A tyrosine, next to a histidine and a lysine in one helix, marked the binding site on the target, an ASCH domain-containing protein from the TACK group. Nearby strands and loops completed the surface facing a 75-residue helical minibinder. The structures and binding effects described here were all predicted by computation, and none was measured.

Target sequence: MAGRKPLNFSKEYKQKILSGEKRSTIRLRTSLKLGEIVEVNVGGEKIGTAQIVKVERKRLEQLTDNDARQDGFRNVKELLRALRKHYGKLPRNAEVYILGFKFKAKGRRRKKG

Starting binder: SAREIAEMMQSTRNQMEMTRFDMNDVGVSLEIARSSGAPPAEIAKLERELSELKARYRYLQARLAYLKREYRRAQ

Structure prediction before any mutation:
């Protein structure tokens, strides 16, 4: 089916996504909508698909430890450090999108030529 | 210090990676919008977003080049 949008991740998150530890991602902008099925790419490798199950807008200062755990971090301090590494310094009132997703790993099927 | 510059370089590389992810996402969305006959306003919005992301990427590239020069001087 043509037209699936990608959801790209840094290669360091591969195992957290595969294990289910990381069930969300935090982005500064998004075109993704509830119910949408996306291709999940990690370090340039497609590892499966995901259905978007949450699109929540929060200020950076409103992020919680529960938000962090869903994102694959132990607490909000660790989440904020990761966000700073990926986005640089952000003001406390910066708005972000929490994209919750249900990941489905690709099977062991081979693509037919 | 060289250590501080190296940290800034890594931060800049991380930001470039995220910007490239955003460019890819918007680029695919724009391709789909054009091929499906989306409203002109939607296409124009996506075109503006992509342009802004490209400008940010160019800025980050220049910043990284600058930091590399400063790193060499600090060693």
């Amino acid at each position: 089916m043509a037209g699936r949008k990608p959801l790209n991740f840094s290669k360091e998150y591969k195992q957290k996504i595969l294990s289910g530890e990381k069930r969300s991602t935090i982005r500064l902008r998004t075109s993704l909508k509830l119910g949408e099925i996306v291709e999940v790419n990690v370090g340039g490798e497609k590892i499966g698909t995901a259905q978007i199950v949450k699109v929540e807008r929060k200020r950076l200062e409103q992020l919680t430890d529960n938000d962090a755990r869903q994102d694959g971090f132990r607490n909000v301090k660790e989440l904020l450090r990761a966000l700073r590494k990926h986005y640089g310094k952000l003001p406390r009132n910066a708005e972000v999108y929490i994209l919750g997703f249900k990941f489905k790993a690709k099977g062991r099927r081979r693509k037919k030529g | 210090s060289a250590r501080e510059i190296a940290e800034m370089m890594q931060s800049t590389r991380n930001q470039m990676e995220m910007t490239r992810f955003d460019m890819n996402d918007v680029g695919v969305s724009l391709e789909i919008a054009r091929s499906s006959g989306a409203p002109p306003a939607e296409i124009a919005k996506l075109e503006r977003e992509l342009s802004e992301l490209k400008a940010r990427y160019r800025y980050l590239q220049a910043r990284l080049a600058y930091l590399k020069r400063e790193y060499r001087r600090a060693q």

The binder initially met the target through its first helix. Its N14, Q15 and M18 lay against the target's K85 to G88 stretch, E17, F21 and N24 against N8 to S10, and V28 and I32 near K5. Each variant was compared with the parent sequence, meaning the best design up to that point.

## Variant 1: M18S

Following M18S, the complex was predicted to be far less stable. The binder's M18 had rested against the target's R27, H86 and Y87, and with serine there the binder could not be placed reliably. Serine is short and polar, so it probably left that surface uncovered. The swap was dropped.

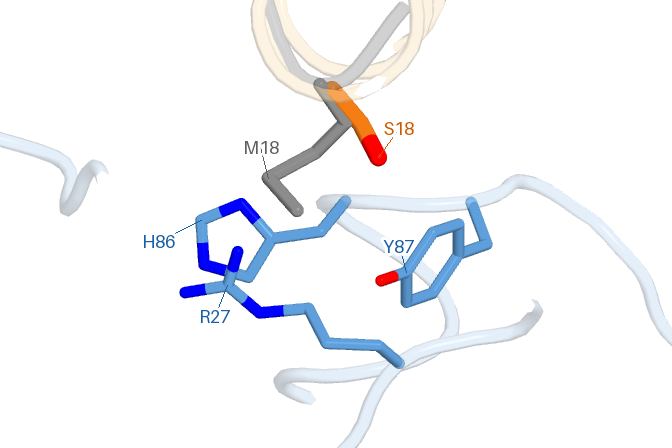
M18S laid onto the earlier design's pose beside R27, H86 and Y87, with the old side chain gray, the new one orange and target residues blue. The close-ups each come from a single predicted structure, whose polar contacts are dashed; some don't hold up in repeat predictions, and the text doesn't count them.

## Variant 2: E52K and L53V

E52K with L53V appeared to have little effect on predicted binding. Both positions sat on the binder's second helix, and neither held a lasting contact with the target before or after, which probably explains why a reversed charge and a smaller side chain passed unnoticed. The parent sequence stayed.

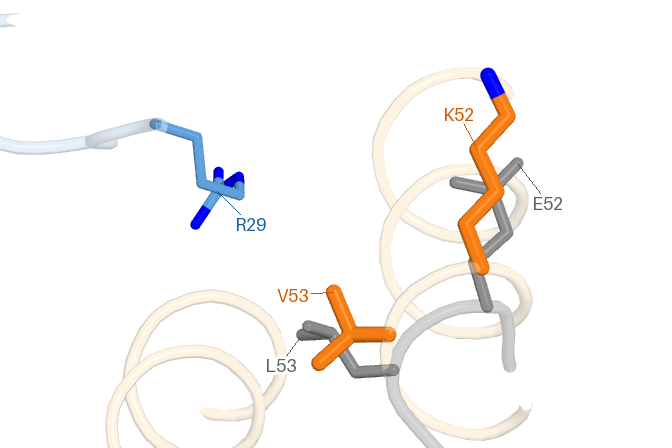
E52K and L53V, shown with the target's R29.

## Variant 3: E17N

Set against the parent sequence, the E17N variant was predicted to bind far more weakly. The binder's E17 had touched and hydrogen-bonded to the target's S10, whereas the variant had no dependable docking position. Asparagine is shorter and uncharged, and either difference could have mattered. E17 was retained.

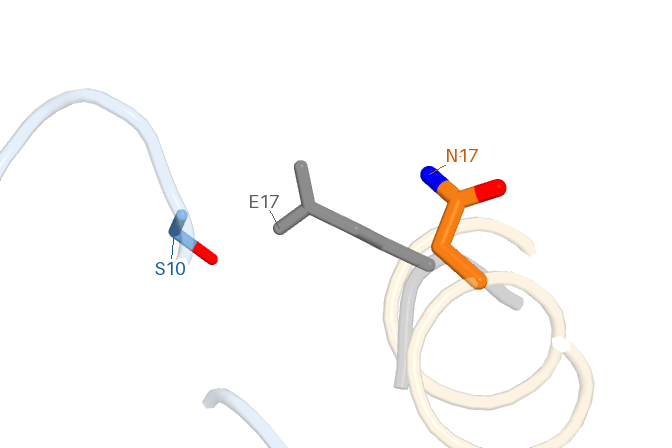
E17N, shown with the target's S10.

## Variant 4: E17Q and E52R

Relative to the parent sequence, E17Q with E52R greatly weakened the modelled association. The binder's placement was again uncertain. Glutamine preserves glutamate's length, so losing the charge near the target's S10 was a plausible cause, particularly as position 52 had made no stable contact. The swaps were not separated, however, and both were discarded.

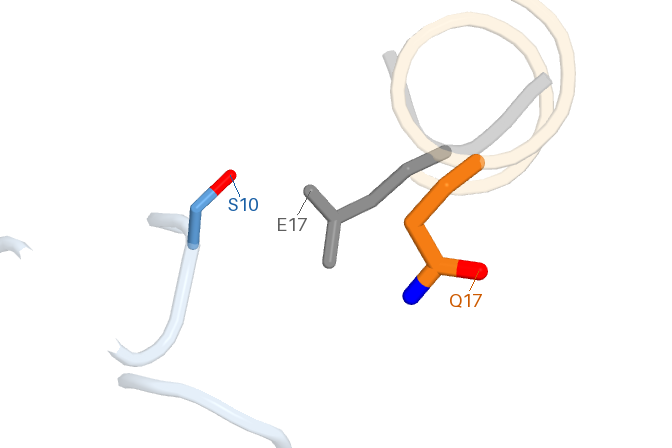
E17Q, shown with the target's S10.

## Variant 5: S11M and N14E

S11M with N14E gave a worse predicted binder. Position 11 only grazed the target's K85 in either form. The binder's N14 had hydrogen-bonded to the K85 backbone, and E14 traded that bond for a salt bridge with the lysine while coming close to the target's like-charged E12. Repulsion and the lost bond may have outweighed both the bridge and a new hydrogen bond from the binder's R56 to the target's Y87 backbone. Neither swap was kept.

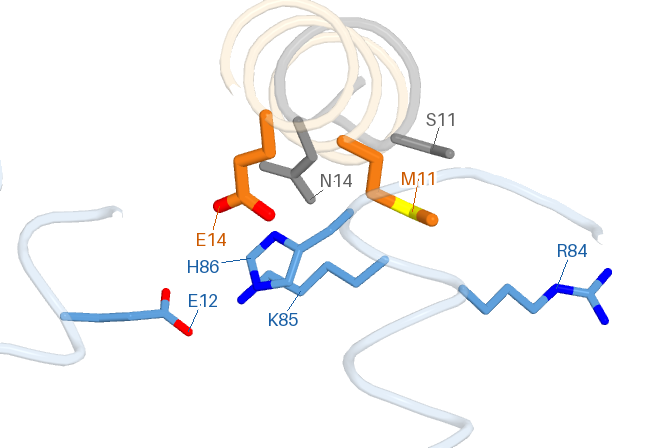
N14E and S11M, shown with the target's E12, R84, K85 and H86.

## Variant 6: F21M

After F21M, the computed complex was less stable. The binder's F21 ring had covered the target's N8, F9 and S10, but the methionine variant settled into no trustworthy arrangement. A flexible chain may have suited this strand edge poorly, though no new contacts were available to confirm that. F21 stayed.

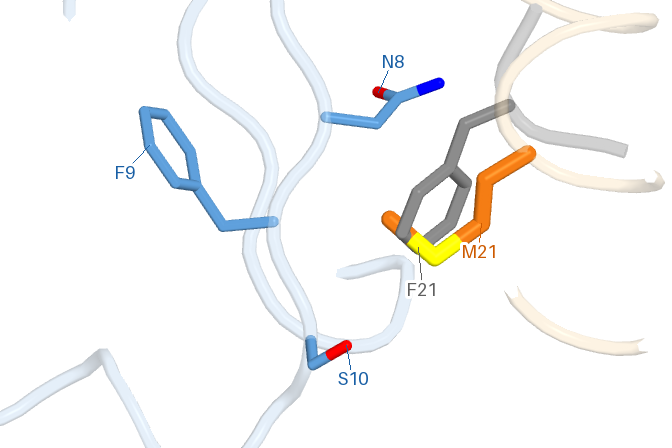
F21M, shown with the target's N8, F9 and S10.

## Variant 7: F21Y and E49K

F21Y with E49K appeared to impair predicted binding severely, leaving the binder's position unresolved. Tyrosine added a hydroxyl to the ring lying against the target's N8 to S10. Lysine put a positive charge on the second helix, where E49 had brushed the target's R29. Crowding or repulsion could have been responsible, and both swaps were set aside.

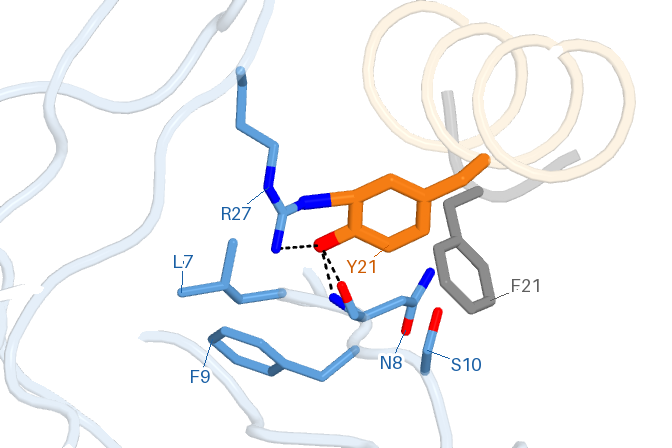
F21Y, shown with the target's L7, N8, F9, S10 and R27.

## Variant 8: D22E

Compared with the parent sequence, the D22E variant was predicted to bind more tightly. The binder's D22 had scarcely reached the target's R29, while glutamate, longer by a methylene, formed a salt bridge with it. The binder's R56 also gained a hydrogen bond to the target's Y87 backbone. The same charge with more reach seemed to suit this loop arginine, and the variant became the parent sequence.

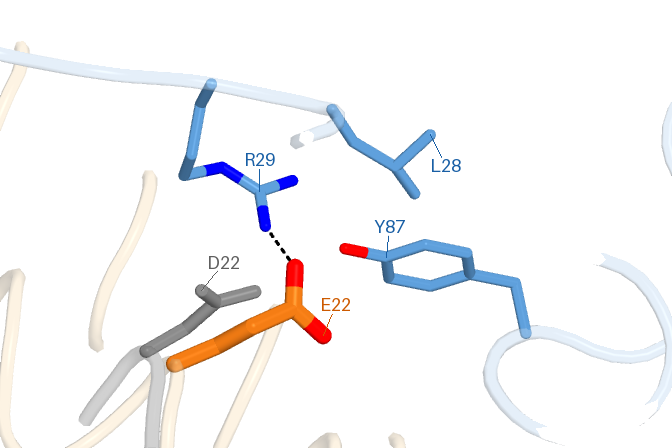
D22E, shown with the target's L28, R29 and Y87.

## Variant 9: V26Y and I32M

Relative to the parent sequence, V26Y with I32M strengthened the predicted association. The binder's V26 had only skimmed the target's R29, but tyrosine spread across R29, T30 and S31 and hydrogen-bonded to the T30 backbone. M32 leaned on the target's K5 as isoleucine had.

Elsewhere, the binder's N24 met the target's P6, and its N14 and D25 bonded to the backbones of K85 and S31, respectively, while the E22 salt bridge and R56 hydrogen bond disappeared. Wider coverage of the loop was a plausible explanation, although neither swap was tested alone. Both were carried forward.

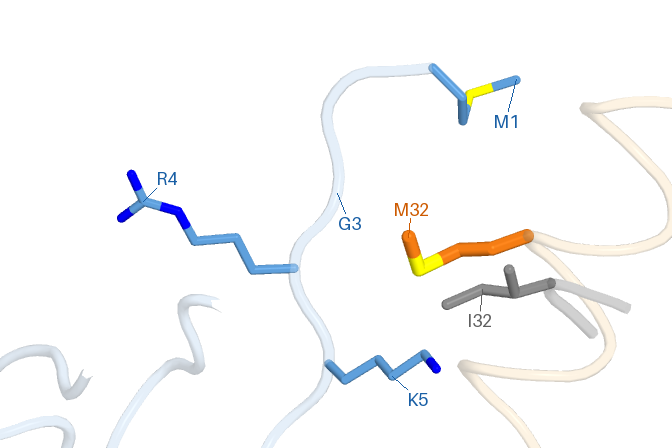
I32M, shown with the target's M1, G3, R4 and K5.

## Variant 10: F21L

F21L made essentially no change in predicted binding. Leucine still touched the target's N8 and F9 but missed S10. The binder's E17 also left S10, and its N14 lost the bond to the target's K85. Meanwhile, the binder's D25 met the target's P6 and hydrogen-bonded to N8, which may have compensated. The parent sequence kept F21.

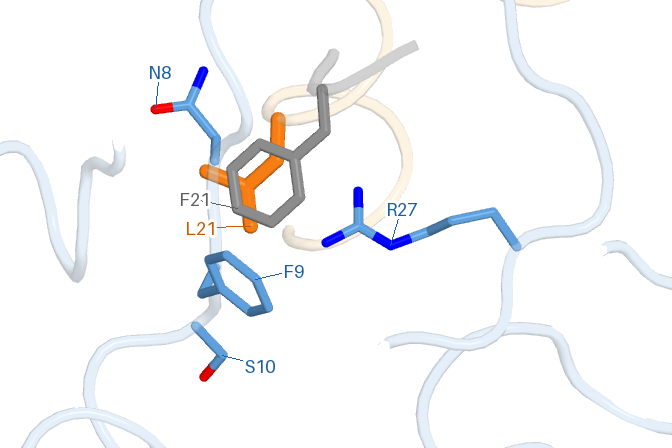
F21L, shown with the target's N8, F9, S10 and R27.

## Variant 11: M18L

With M18L in place, the complex was computed to be much less stable. Methionine's contacts with the target's R27, H86 and Y87 gave way to an unreliable placement. Since both serine and the similarly sized, hydrophobic leucine fared badly, this spot probably needed methionine's long, unbranched shape. M18 remained.

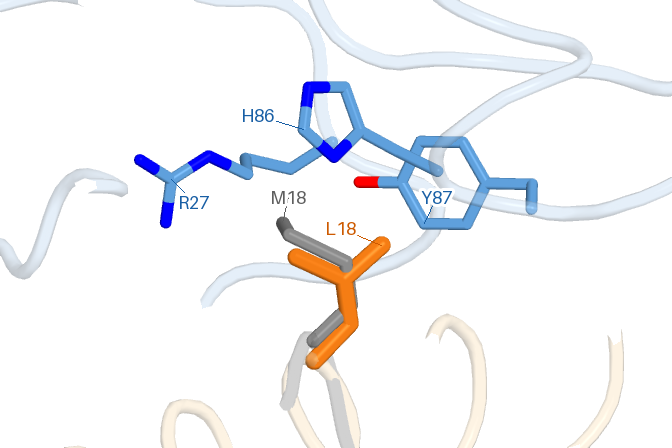
M18L, shown with the target's R27, H86 and Y87.

## Variant 12: F21W

F21W appeared to impair modelled binding greatly. Tryptophan still covered the target's N8, F9 and S10, but the binder's E17 lost S10 and its N14 lost the bond to K85. F21L had shed those same contacts at no evident cost, so they did not explain the result alone. The larger ring may have fitted awkwardly, and D25 made no compensating gains this time. The swap was dropped.

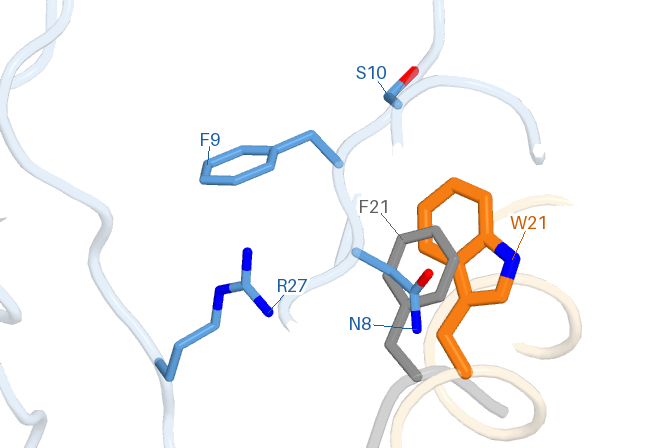
F21W, shown with the target's N8, F9, S10 and R27.

## Variant 13: Y26F and L53F

The variant carrying Y26F and L53F was expected to bind about as well as the parent sequence. The binder's F26 still covered the target's R29, T30 and S31, without the hydrogen bond to T30, and F53 rested on R29 as leucine by then did. The ring at 26 therefore seemed to matter more than its hydroxyl, unless F53 masked a loss. Neither swap was adopted.

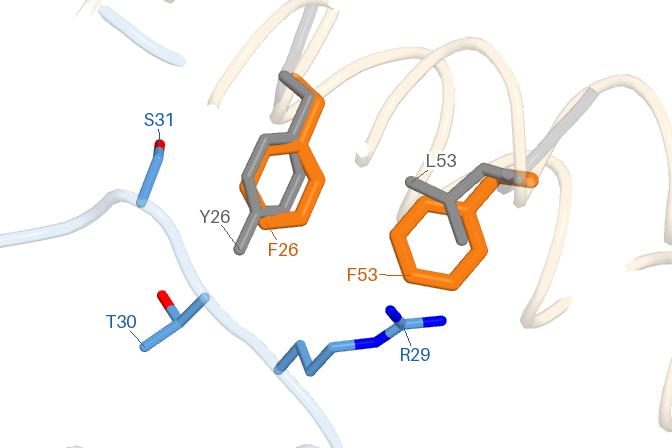
Y26F and L53F, shown with the target's R29, T30 and S31.

## Variant 14: D25E

Relative to the parent sequence, D25E strengthened the computed association. The binder's D25 had hydrogen-bonded to the target's S31 and touched L32. Glutamate instead lay along P6 and L7, bonded to the N8 backbone and formed a salt bridge with R27. Its added length apparently let it engage both an exposed strand backbone and a positive charge.

The binder's F21 backbone also bonded to the target's N8, and the E22 salt bridge and R56 hydrogen bond returned. The N14 bond to K85 was lost, as were the contacts of N24 with P6 and V28 with K5. This variant became the parent sequence.

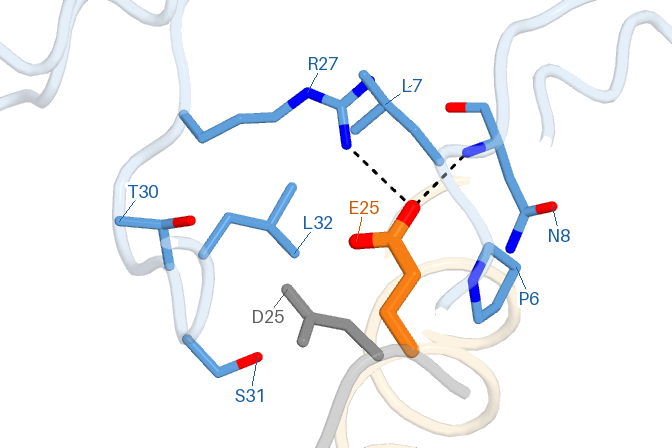
D25E, shown with the target's P6, L7, N8, R27, T30, S31 and L32.

## Variant 15: E31V

E31V left predicted binding about the same. The binder's E31 had touched the target's M1, and valine made no persistent contact. A chain terminus is often mobile, so that contact probably contributed little. E31 stayed.

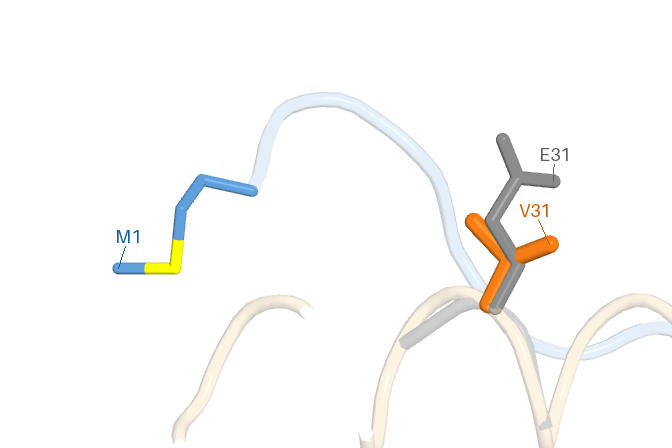
E31V, shown with the target's M1.

## Variant 16: E22W

Following E22W, the modelled complex was far less stable. The binder's E22 had formed a salt bridge with the target's R29, and the tryptophan variant could not be docked convincingly. An earlier improved variant had lacked that bridge, so tryptophan's bulk probably mattered beyond the missing charge. The swap was discarded.

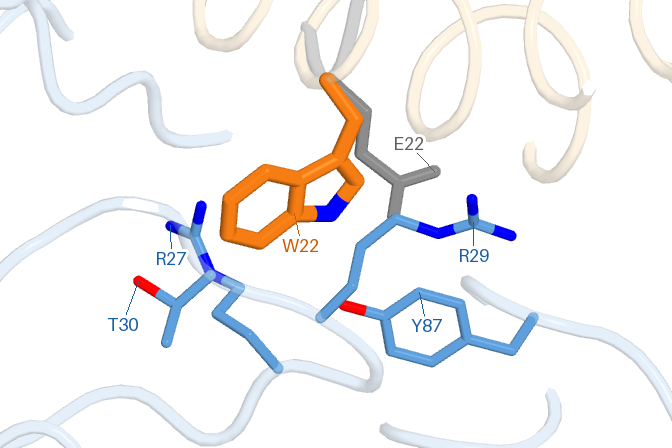
E22W laid onto the earlier design's pose, with the target's R27, R29, T30 and Y87.

## Variant 17: E52Q

E52Q appeared to leave computed binding largely unchanged. By this stage the binder's E52 formed a salt bridge with the target's R29, which glutamine reduced to a glancing contact. The binder's E22 and E49 also paired with that arginine, possibly making this bridge redundant. The parent sequence was unchanged.

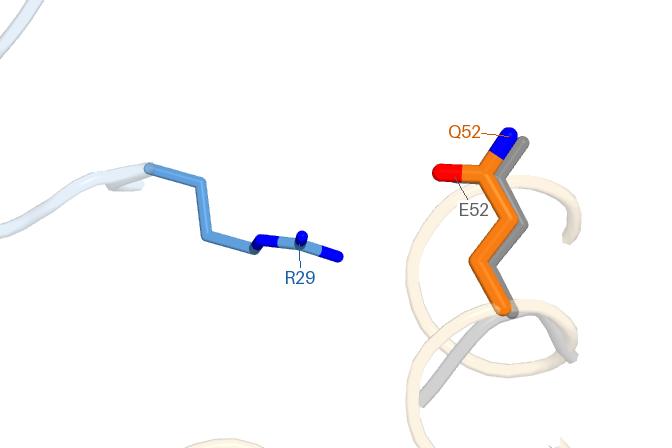
E52Q, shown with the target's R29.

## Variant 18: F21N

The F21N variant and the parent sequence were predicted to bind about equally. Asparagine kept its backbone hydrogen bond and side-chain contact with the target's N8 but gave up F9 and S10. The binder's E25 gained contact with N8, while E22 lost its bridge to R29. Anchoring by E25 may have made the ring dispensable, though the contacts did not explain why methionine had done worse on the starting design. F21 was retained.

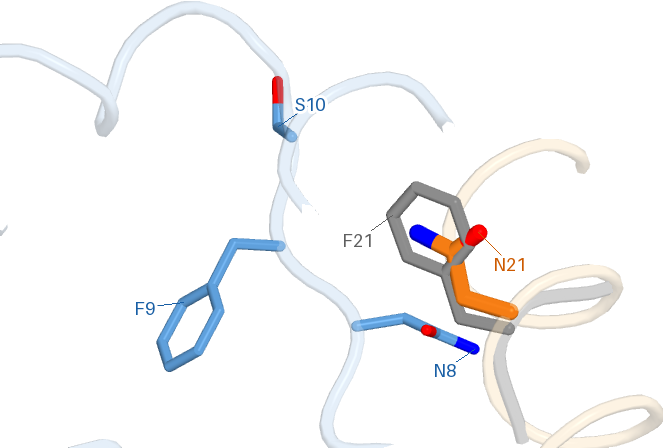
F21N, shown with the target's N8, F9 and S10.

## What the predictions favored

The best design was variant 14, carrying D22E, D25E, V26Y and I32M, and it was predicted to bind far better than the start, with a confidently modelled interface.

Final binder: SAREIAEMMQSTRNQMEMTRFEMNEYGVSLEMARSSGAPPAEIAKLERELSELKARYRYLQARLAYLKREYRRAQ

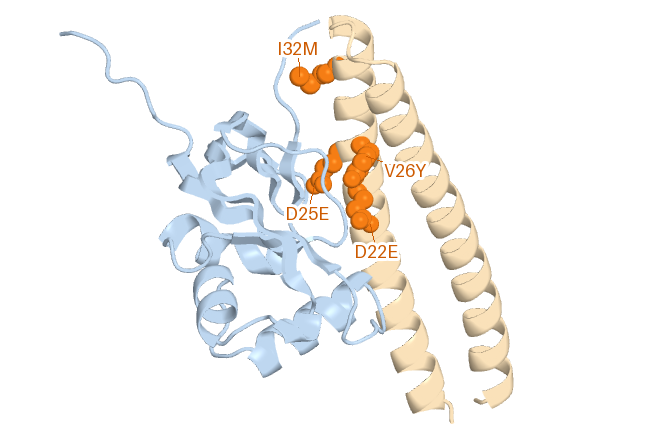
The whole final complex, with the target pale blue, the binder pale orange and side chains that differ from the start as orange spheres.

The predictions favored a first helix with methionine at 18 against the target's R27, H86 and Y87, and glutamate over aspartate at 22 and 25, reaching R29 and the R27 and N8 region, respectively. They also supported an aromatic ring at 26 across the target's R29 to S31 loop, although tyrosine arrived together with M32. On the second helix, E49, E52 and L53 surrounded the target's R29, and R56 bonded to the Y87 backbone.

At binder position 21, phenylalanine was a sound choice, and leucine and asparagine were tolerated in later parent sequences. Tryptophan, methionine and tyrosine (the last paired with E49K) fared poorly. Glutamate at 17 was worth preserving, since both variants replacing it were predicted to bind far worse, even though it made no steady contact in the final complex. Positions 31 and 52 appeared forgiving when swapped alone.

The changes to avoid, on these predictions, were shortening or branching the side chain at 18, adding bulk at 21 or 22 and, less certainly, placing an acid at 14 near the target's E12.